# Side-chain chemistry of a minibinder against RNA 2',3'-cyclic phosphodiesterase

The site on RNA 2',3'-cyclic phosphodiesterase posed a problem of mixed chemistry. Arginines and histidines lay among aromatic and aliphatic side chains, so a binder had to accommodate charged groups and nonpolar surface side by side.

Target sequence: MRCFVAVDLAPELRKKVEALQKELAGLNTKLVEPENLHFTLKFLGEVDEDIVNKIRYILKDVAGSHMQFFTEIAGVGVFPNDKFIRVVWLGEGQKDISDNKPSLINLQSIVNEALSGLFNKEKSSSHLTLARVRSQTYREEIIKFLNRHKSINAGTMKVNCIKLKKSVVTSKGPVYEDVDVFELGHDNRRKAC

Starting binder, a helical protein of 87 residues: MEEELIELMVEMMKQAEKENLDEGFHELMKRFAEAWYERYGDKLRPLPYNPNAKTEEERKKQFDDFMLVVGEDEEFEQKVDKRFDEQ

The predicted pose of the binder on its target:
Amino acid sequence: MRCFVAVDLAPELRKKVEALQKELAGLNTKLVEPENLHFTLKFLGEVDEDIVNKIRYILKDVAGSHMQFFTEIAGVGVFPNDKFIRVVWLGEGQKDISDNKPSLINLQSIVNEALSGLFNKEKSSSHLTLARVRSQTYREEIIKFLNRHKSINAGTMKVNCIKLKKSVVTSKGPVYEDVDVFELGHDNRRKAC
Amino acid sequence: MEEELIELMVEMMKQAEKENLDEGFHELMKRFAEAWYERYGDKLRPLPYNPNAKTEEERKKQFDDFMLVVGEDEEFEQKVDKRFDEQ
């Protein structure tokens, strides 16, 4: 099965992100469905059940060792660049790995290191894909979108879990399914266990 | 085999950026569609290759549809975009 490690967009931010996506509609784009909005922490490729079981143990340990945190969702960009636009994305306010406070880009680095015995390390990139761009016909309109939202702050997101997901291909594109959910550390007194 | 797919996609992107949508471009799309099927088979949606796309407009539309299907593999998409930006 094709797997990846992710943090889903918090439900309380969905309406704000969807409003942002609507500005990209009709620009020869495919908008990412609301239920599929996420930050990828690591791609795992095609993995079998034995490898999935190893991933589960590692991710359970990572999640158990990391406190829940808040991170700012801010900034917009494109891939590969503004001369040829394939992807429009929403970023994290913290752009670089830092010891000062937890963030998605720090968590991504931790997950990447924890899985380095099984998978090659990847460069950290904290972004959420908003839309895929079919053609360059509306490139200038997309650049206007980037300029309009240059200083966007979409809000603060609570990161309370990481997920192991699988991608299942359908006639209408990929469907993501939760294989496992790993809760980050929290105050156990609230959740009388 | 993944390297060949990345190189073919990057070349198609370069030709499309230059608006070079001739028969040579169509041959790149054919080679990519064949290599894509060979690597993924039934694991991914087949690319919508039409051998009878005769005009530049038809070839451009087919390439735009290729971009959509390729985006269903986010890992491959990121590798292609990184390679393209580095050149």

All structures and binding effects described here were computed, and none was measured. Each variant was compared with its parent, the best design up to that point, and all mutations were in the binder.

## 1. L44F and L68D

Loop residue Leu44 grazed target Val169, and Leu68 in helix 3 rested against target Arg134. The variant was flagged as probably indistinguishable from the parent and was not kept. Phe44 leaned on Val169 and Asp68 formed a salt bridge with Arg134, while binder Arg45 lost a backbone hydrogen bond. Gains and losses may have cancelled.

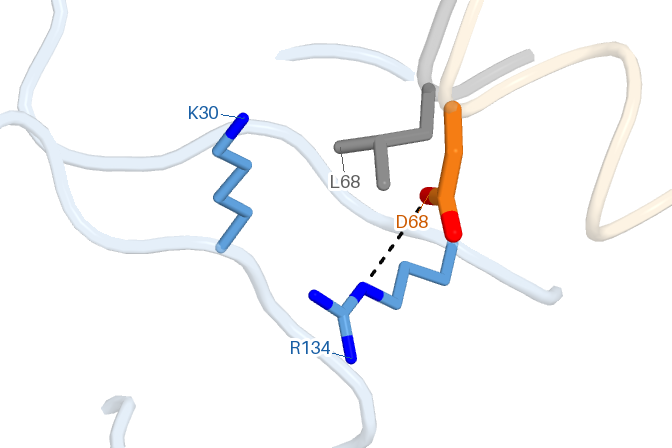
L68D beside target Lys30 and Arg134, with the old side chain gray, the new one orange and target residues blue. Throughout, dashed lines are the polar contacts of just the one model drawn; the discussion ignores those that don't recur across predictions.

## 2. E75F and E77D

In helix 4, Glu75 lay against target Phe43, near the like charge of Glu122, while Glu77 paired with target Arg86 and Arg132. The predicted classification was strongly affinity-reducing. Phe75 spread across target Arg2, Cys3, Phe4, Phe43 and Gly45. Asp77 kept both salt bridges but lost its packing against Val87 and Arg132, and binder Gln78 lost its hydrogen bond to target His127. Either mutation could have disturbed the helix's seating.

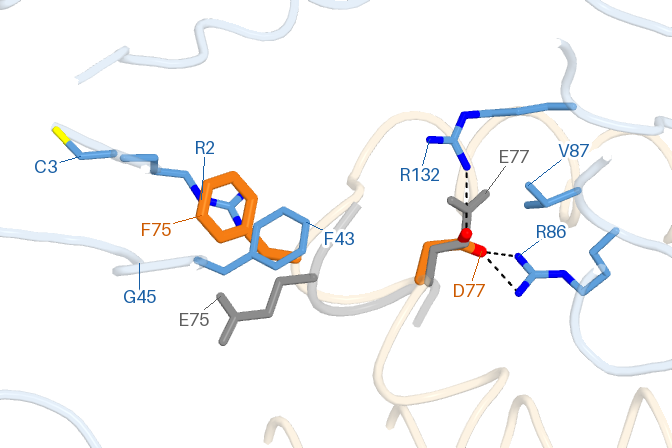
E75F and E77D with target Arg2, Phe43, Arg86 and Arg132.

## 3. D64S and K82D

Asp64 in helix 3 touched target Arg134 and Ser135, whereas Lys82 in helix 4 had no lasting partner. Together, the mutations severely compromised the computed affinity. The binder adopted a different pose, with Ser64 hydrogen-bonded to the backbone of target Gln136 and Asp82 against target Arg2. The original arrangement had apparently become less favorable.

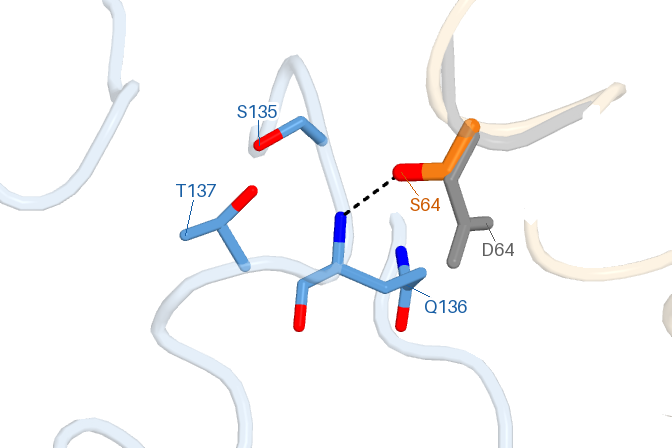
D64S near target Ser135, Gln136 and Thr137, with the old binder laid onto the new pose.

## 4. M67I and E74I

Met67 in helix 3 lay along target Arg86, and Glu74 in helix 4 hydrogen-bonded to target His38 while touching Phe43. This variant underperformed the parent in predicted binding. Ile67 retained the Arg86 contact, and Ile74 met Phe43 and Tyr176. Hydrocarbon cannot hydrogen-bond to histidine, a plausible cost, although the two mutations were not separated.

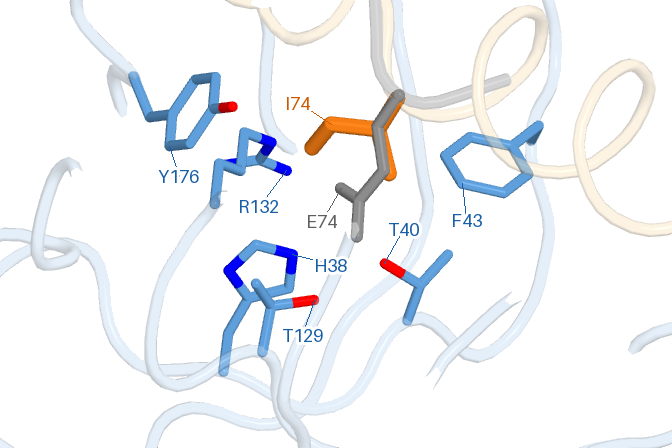
E74I among target His38, Thr40, Phe43 and Tyr176.

## 5. M29G and F76L

Neither Met29 in helix 2 nor Phe76 in helix 4 consistently touched the target. The pair was flagged as probably tighter and became the new parent. The replacements also stayed clear of the target, but binder Phe63 reached target Phe84, and binder Met67 gained a backbone hydrogen bond with Arg86. Smaller side chains may have let the helices settle differently, an indirect effect assignable to neither mutation alone.

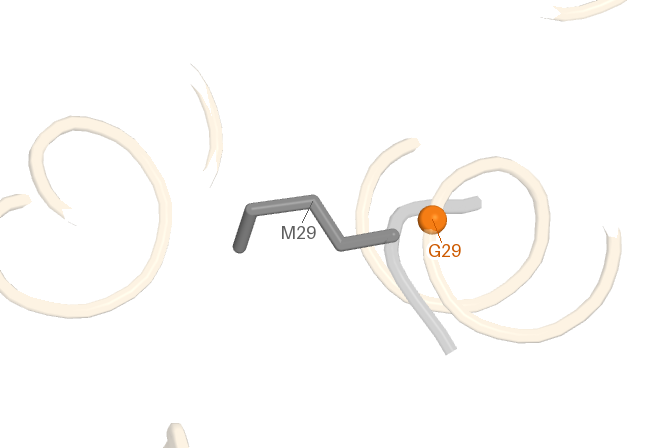
M29G, with no target residue close enough to be drawn.

## 6. L44G and Q78H

Leu44 now rested on target Val169, and Gln78 in helix 4 brushed target Phe43 and His127. The variant was computed to be affinity-neutral and was set aside. Gly44 only skimmed target Thr170 and Ser171, while His78 lay against Phe43. Unless the changes offset each other, neither original side chain was essential.

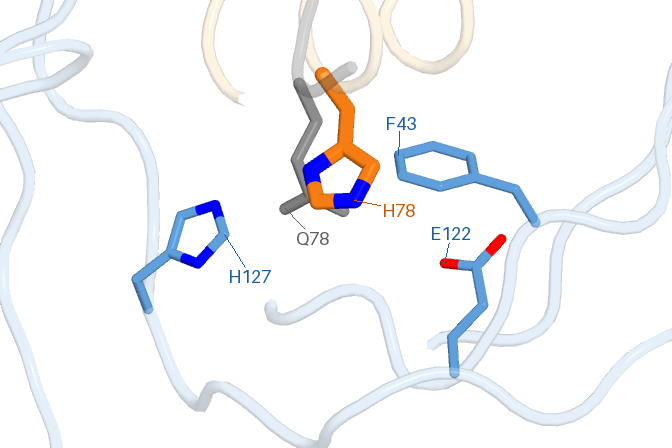
Q78H near target Phe43, Glu122 and His127.

## 7. Y40F and E74D

Tyr40 in helix 2 grazed target Arg2, while Glu74 engaged target His38, Phe43 and Arg132. With both mutations, predicted affinity fell sharply. Phe40 had no persistent target contact. Asp74 kept Phe43 and the Arg132 salt bridge but hydrogen-bonded to Tyr176 instead of His38. As with Ile74, losing His38 accompanied a setback, suggesting that glutamate's reach mattered, though Y40F could have contributed.

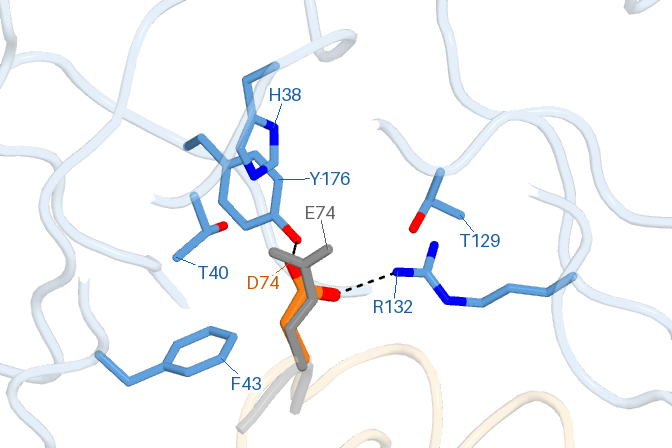
E74D among target His38, Phe43, Arg132 and Tyr176.

## 8. K43Y

Lys43 in helix 2 made glancing contact with target Glu46 and Val169. The tyrosine variant bound less well than the parent in the model. Tyr43 settled on Val169, binder Leu44 lost that contact, and binder Arg45 came near the like charge of target Lys30. The ring probably just displaced a neighbor, while removing a positive charge near Glu46.

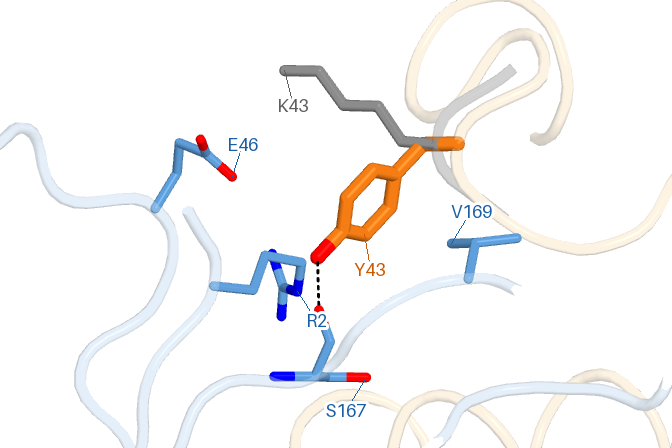
K43Y near target Glu46, Ser167 and Val169.

## 9. E17A

Glu17 in helix 1 leaned against target Phe84. Predicted binding was indistinguishable from the parent's, so the parent stayed. Ala17 still touched the ring, implying that the carboxylate had added little to this nonpolar contact.

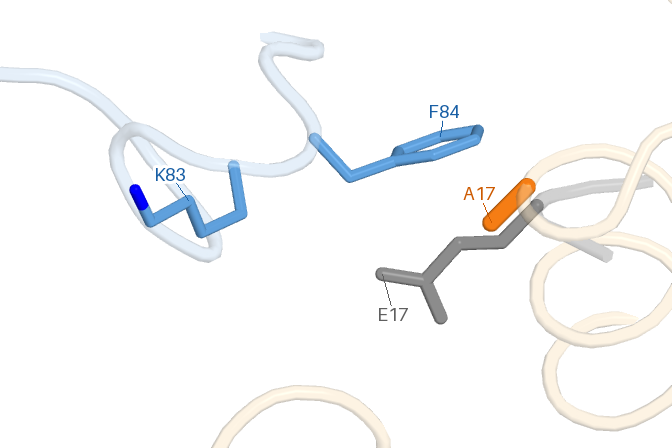
E17A beside target Lys83 and Phe84.

## 10. M13W and K43L

Met13 in helix 1 contacted target Phe84 and Arg86, and Lys43 lay at the interface's edge near target Glu46. The computation classed the pair as strongly affinity-reducing. Trp13 added target Pro80, but binder Glu17 and Phe63 both lost target Phe84, and Leu43 had no regular partner. The indole may have crowded its neighbors, and losing the lysine may again have mattered.

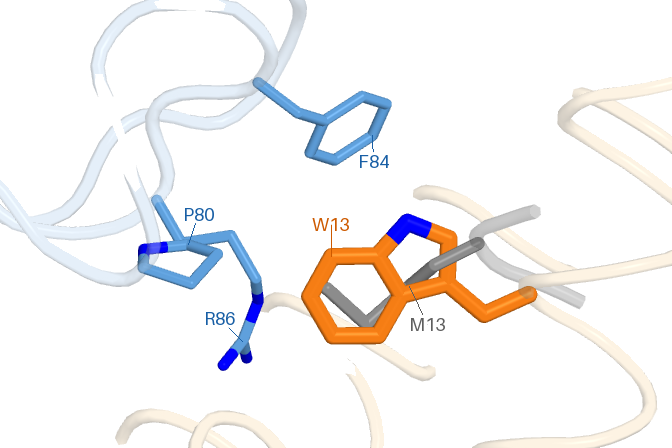
M13W with target Pro80, Phe84 and Arg86.

## 11. G71Y

Gly71 in helix 3 hydrogen-bonded through its backbone to target Arg132. Introducing tyrosine greatly weakened the modelled affinity. The backbone bond survived and the ring reached target Arg86 and Val87, but binder Met13 lost its contact with Arg86, and Met67 its hydrogen bond there. Despite new polar contacts elsewhere, this close approach seemed to leave little room for a bulky side chain.

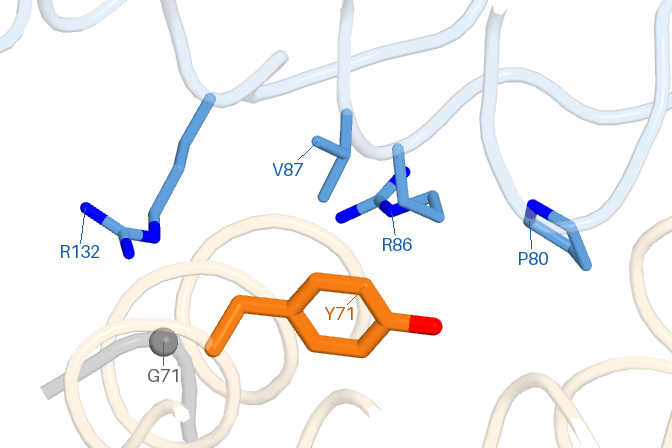
G71Y among target Pro80, Arg86, Val87 and Arg132.

## 12. D81I

Asp81 in helix 4 sat against target Phe79 and Pro80 and formed a salt bridge with Arg86. The isoleucine variant outperformed the parent in predicted binding and replaced it. Ile81 kept both nonpolar contacts, while binder Asp64 took over the Arg86 bridge and binder Glu72 paired with target Lys30. Hydrocarbon probably suited this patch better than a carboxylate, which is costly to strip of water.

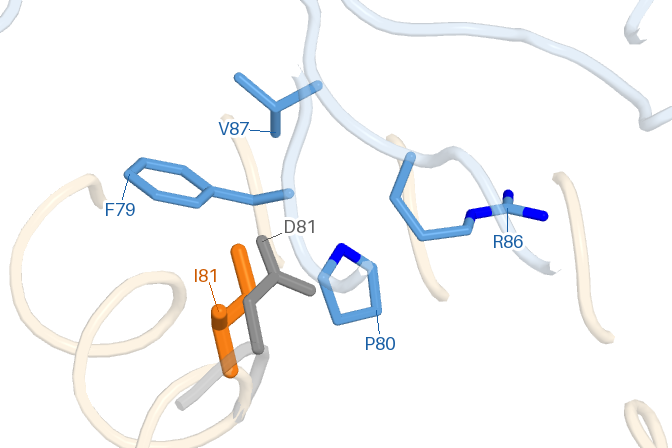
D81I with target Phe79, Pro80, Arg86 and Val87.

## 13. D73E and D85I

Loop residue Asp73 formed a salt bridge with target Arg2, and Asp85 in helix 4 skimmed target Pro80 and Asn81. The variant probably bound much like the parent and was not retained. Glu73 preserved the bridge and Ile85 rested on Pro80, while a few contacts elsewhere lapsed. Either acid appeared able to serve Arg2.

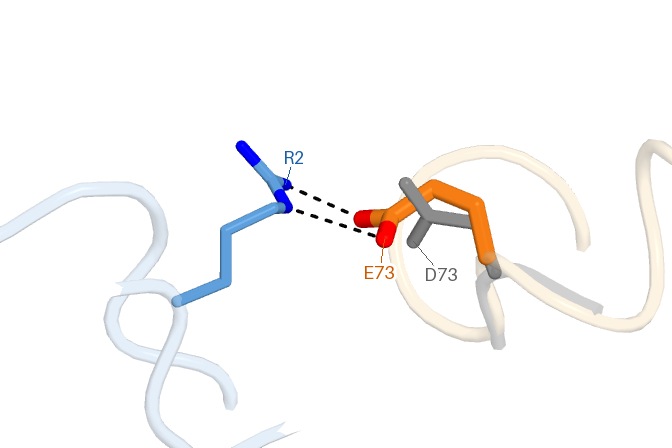
D73E beside target Arg2.

## 14. E77N

Glu77 lay along target Arg132 and formed a salt bridge with it. The mutation was predicted to be strongly affinity-reducing. Asn77 merely brushed target Val87. Shorter and uncharged, it supplied neither the packing nor the ion pair, which likely explained the drop.

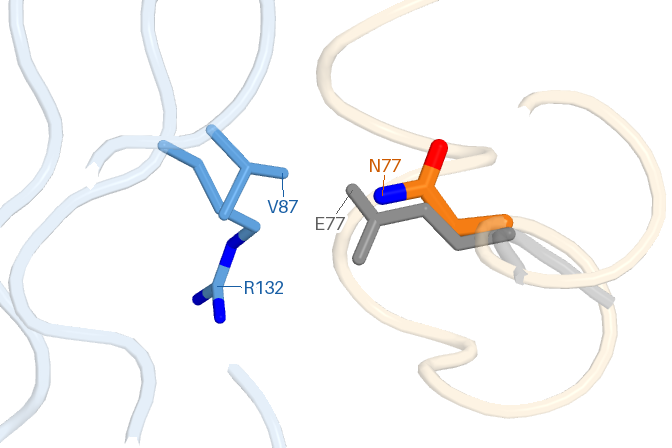
E77N near target Val87 and Arg132.

## 15. E77D and I81F

Glu77 held target Arg132, and Ile81 covered target Phe79 and Pro80. Changing both compromised the expected affinity. Asp77 paired with target Arg86 instead, binder Asp64 lost its bridge there, and Phe81 extended to Arg86 and Val87. Every shortening of residue 77 had cost its packing against Arg132, although here the larger ring could share the blame.

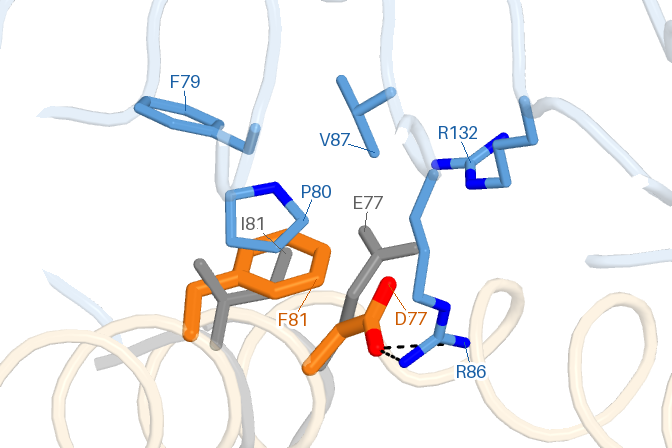
I81F and E77D with target Phe79, Pro80, Arg86 and Arg132.

## 16. D64W and I81Y

Asp64 paired with target Arg86 and touched Arg134, while Ile81 sat on target Phe79 and Pro80. The double mutant fell short of the parent in modelled binding. Trp64 spread over target Phe84 and Val133 through Gln136, and Tyr81 reached Arg86 and Val87. The added surface apparently could not repay the lost Arg86 bridge, the Gly71 bond to target Arg132 and the Glu72 bridge to target Lys30.

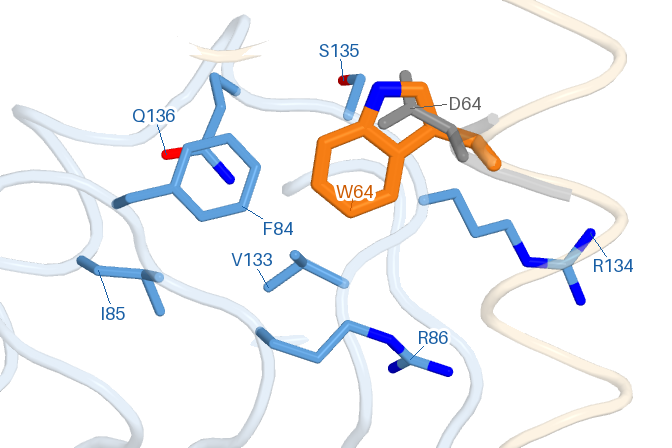
D64W with target Phe84, Arg86, Arg134 and Gln136.

## 17. E72I

Glu72 in helix 3 formed a salt bridge with target Lys30 and touched Pro174. The variant was flagged as probably looser than the parent. Ile72 contacted target Val169 and Pro174 but could not pair with the lysine, suggesting that charge was worth more here than extra packing.

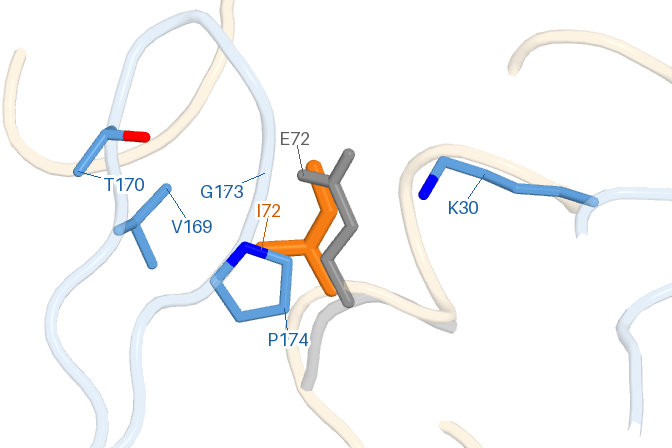
E72I among target Lys30, Val169 and Pro174.

## 18. K82R

Lys82 lightly touched target Lys123. Its predicted classification with arginine was affinity-neutral, and the parent was kept. Arg82 hydrogen-bonded to the Lys123 backbone, a peripheral bond that probably gained little over contact with water.

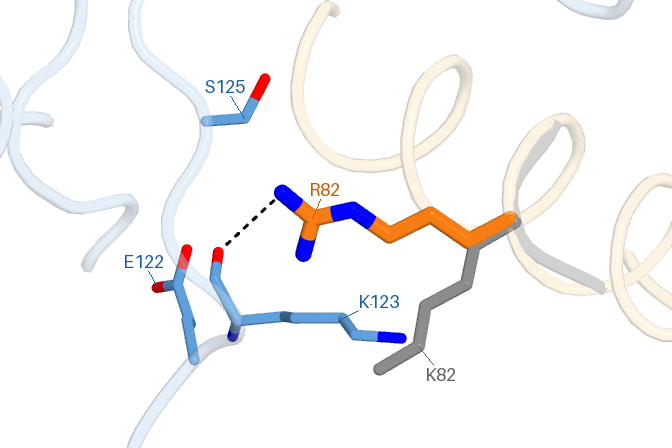
K82R near target Glu122, Lys123 and Ser125.

## What the target favored

The best design came from variant 12 and carried M29G, F76L and D81I. It was predicted to bind far better than the starting binder, with a confidently modelled interface.

Final sequence: MEEELIELMVEMMKQAEKENLDEGFHELGKRFAEAWYERYGDKLRPLPYNPNAKTEEERKKQFDDFMLVVGEDEELEQKVIKRFDEQ

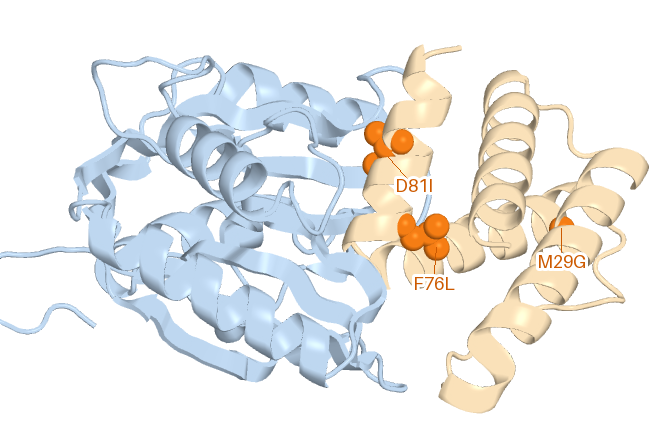
The final complex, with the target pale blue, the binder pale orange and side chains that differ from the start as orange spheres.

The predictions favored acids facing the target's basic residues. Binder Glu77 needed to reach along Arg132, and Glu74 appeared best suited to His38. Glu72 paired with Lys30, Asp64 with Arg86, and either acid at position 73 with Arg2.

Nonpolar side chains were favored where the target was nonpolar and the fit was modest: Ile81 against target Phe79 and Pro80, with Met13 and Phe63 beside target Phe84. Glycine was preferred to tyrosine at 71, and lysine was best left at 43. The smaller pair Gly29 and Leu76 seemed to help indirectly.

The models argued against shortening or neutralizing the central glutamates, and against adding large rings simply to cover more surface. Variants with new aromatics at 13, 43, 64, 71, 75 or 81 all lost predicted affinity, although only those at 43 and 71 were tested alone.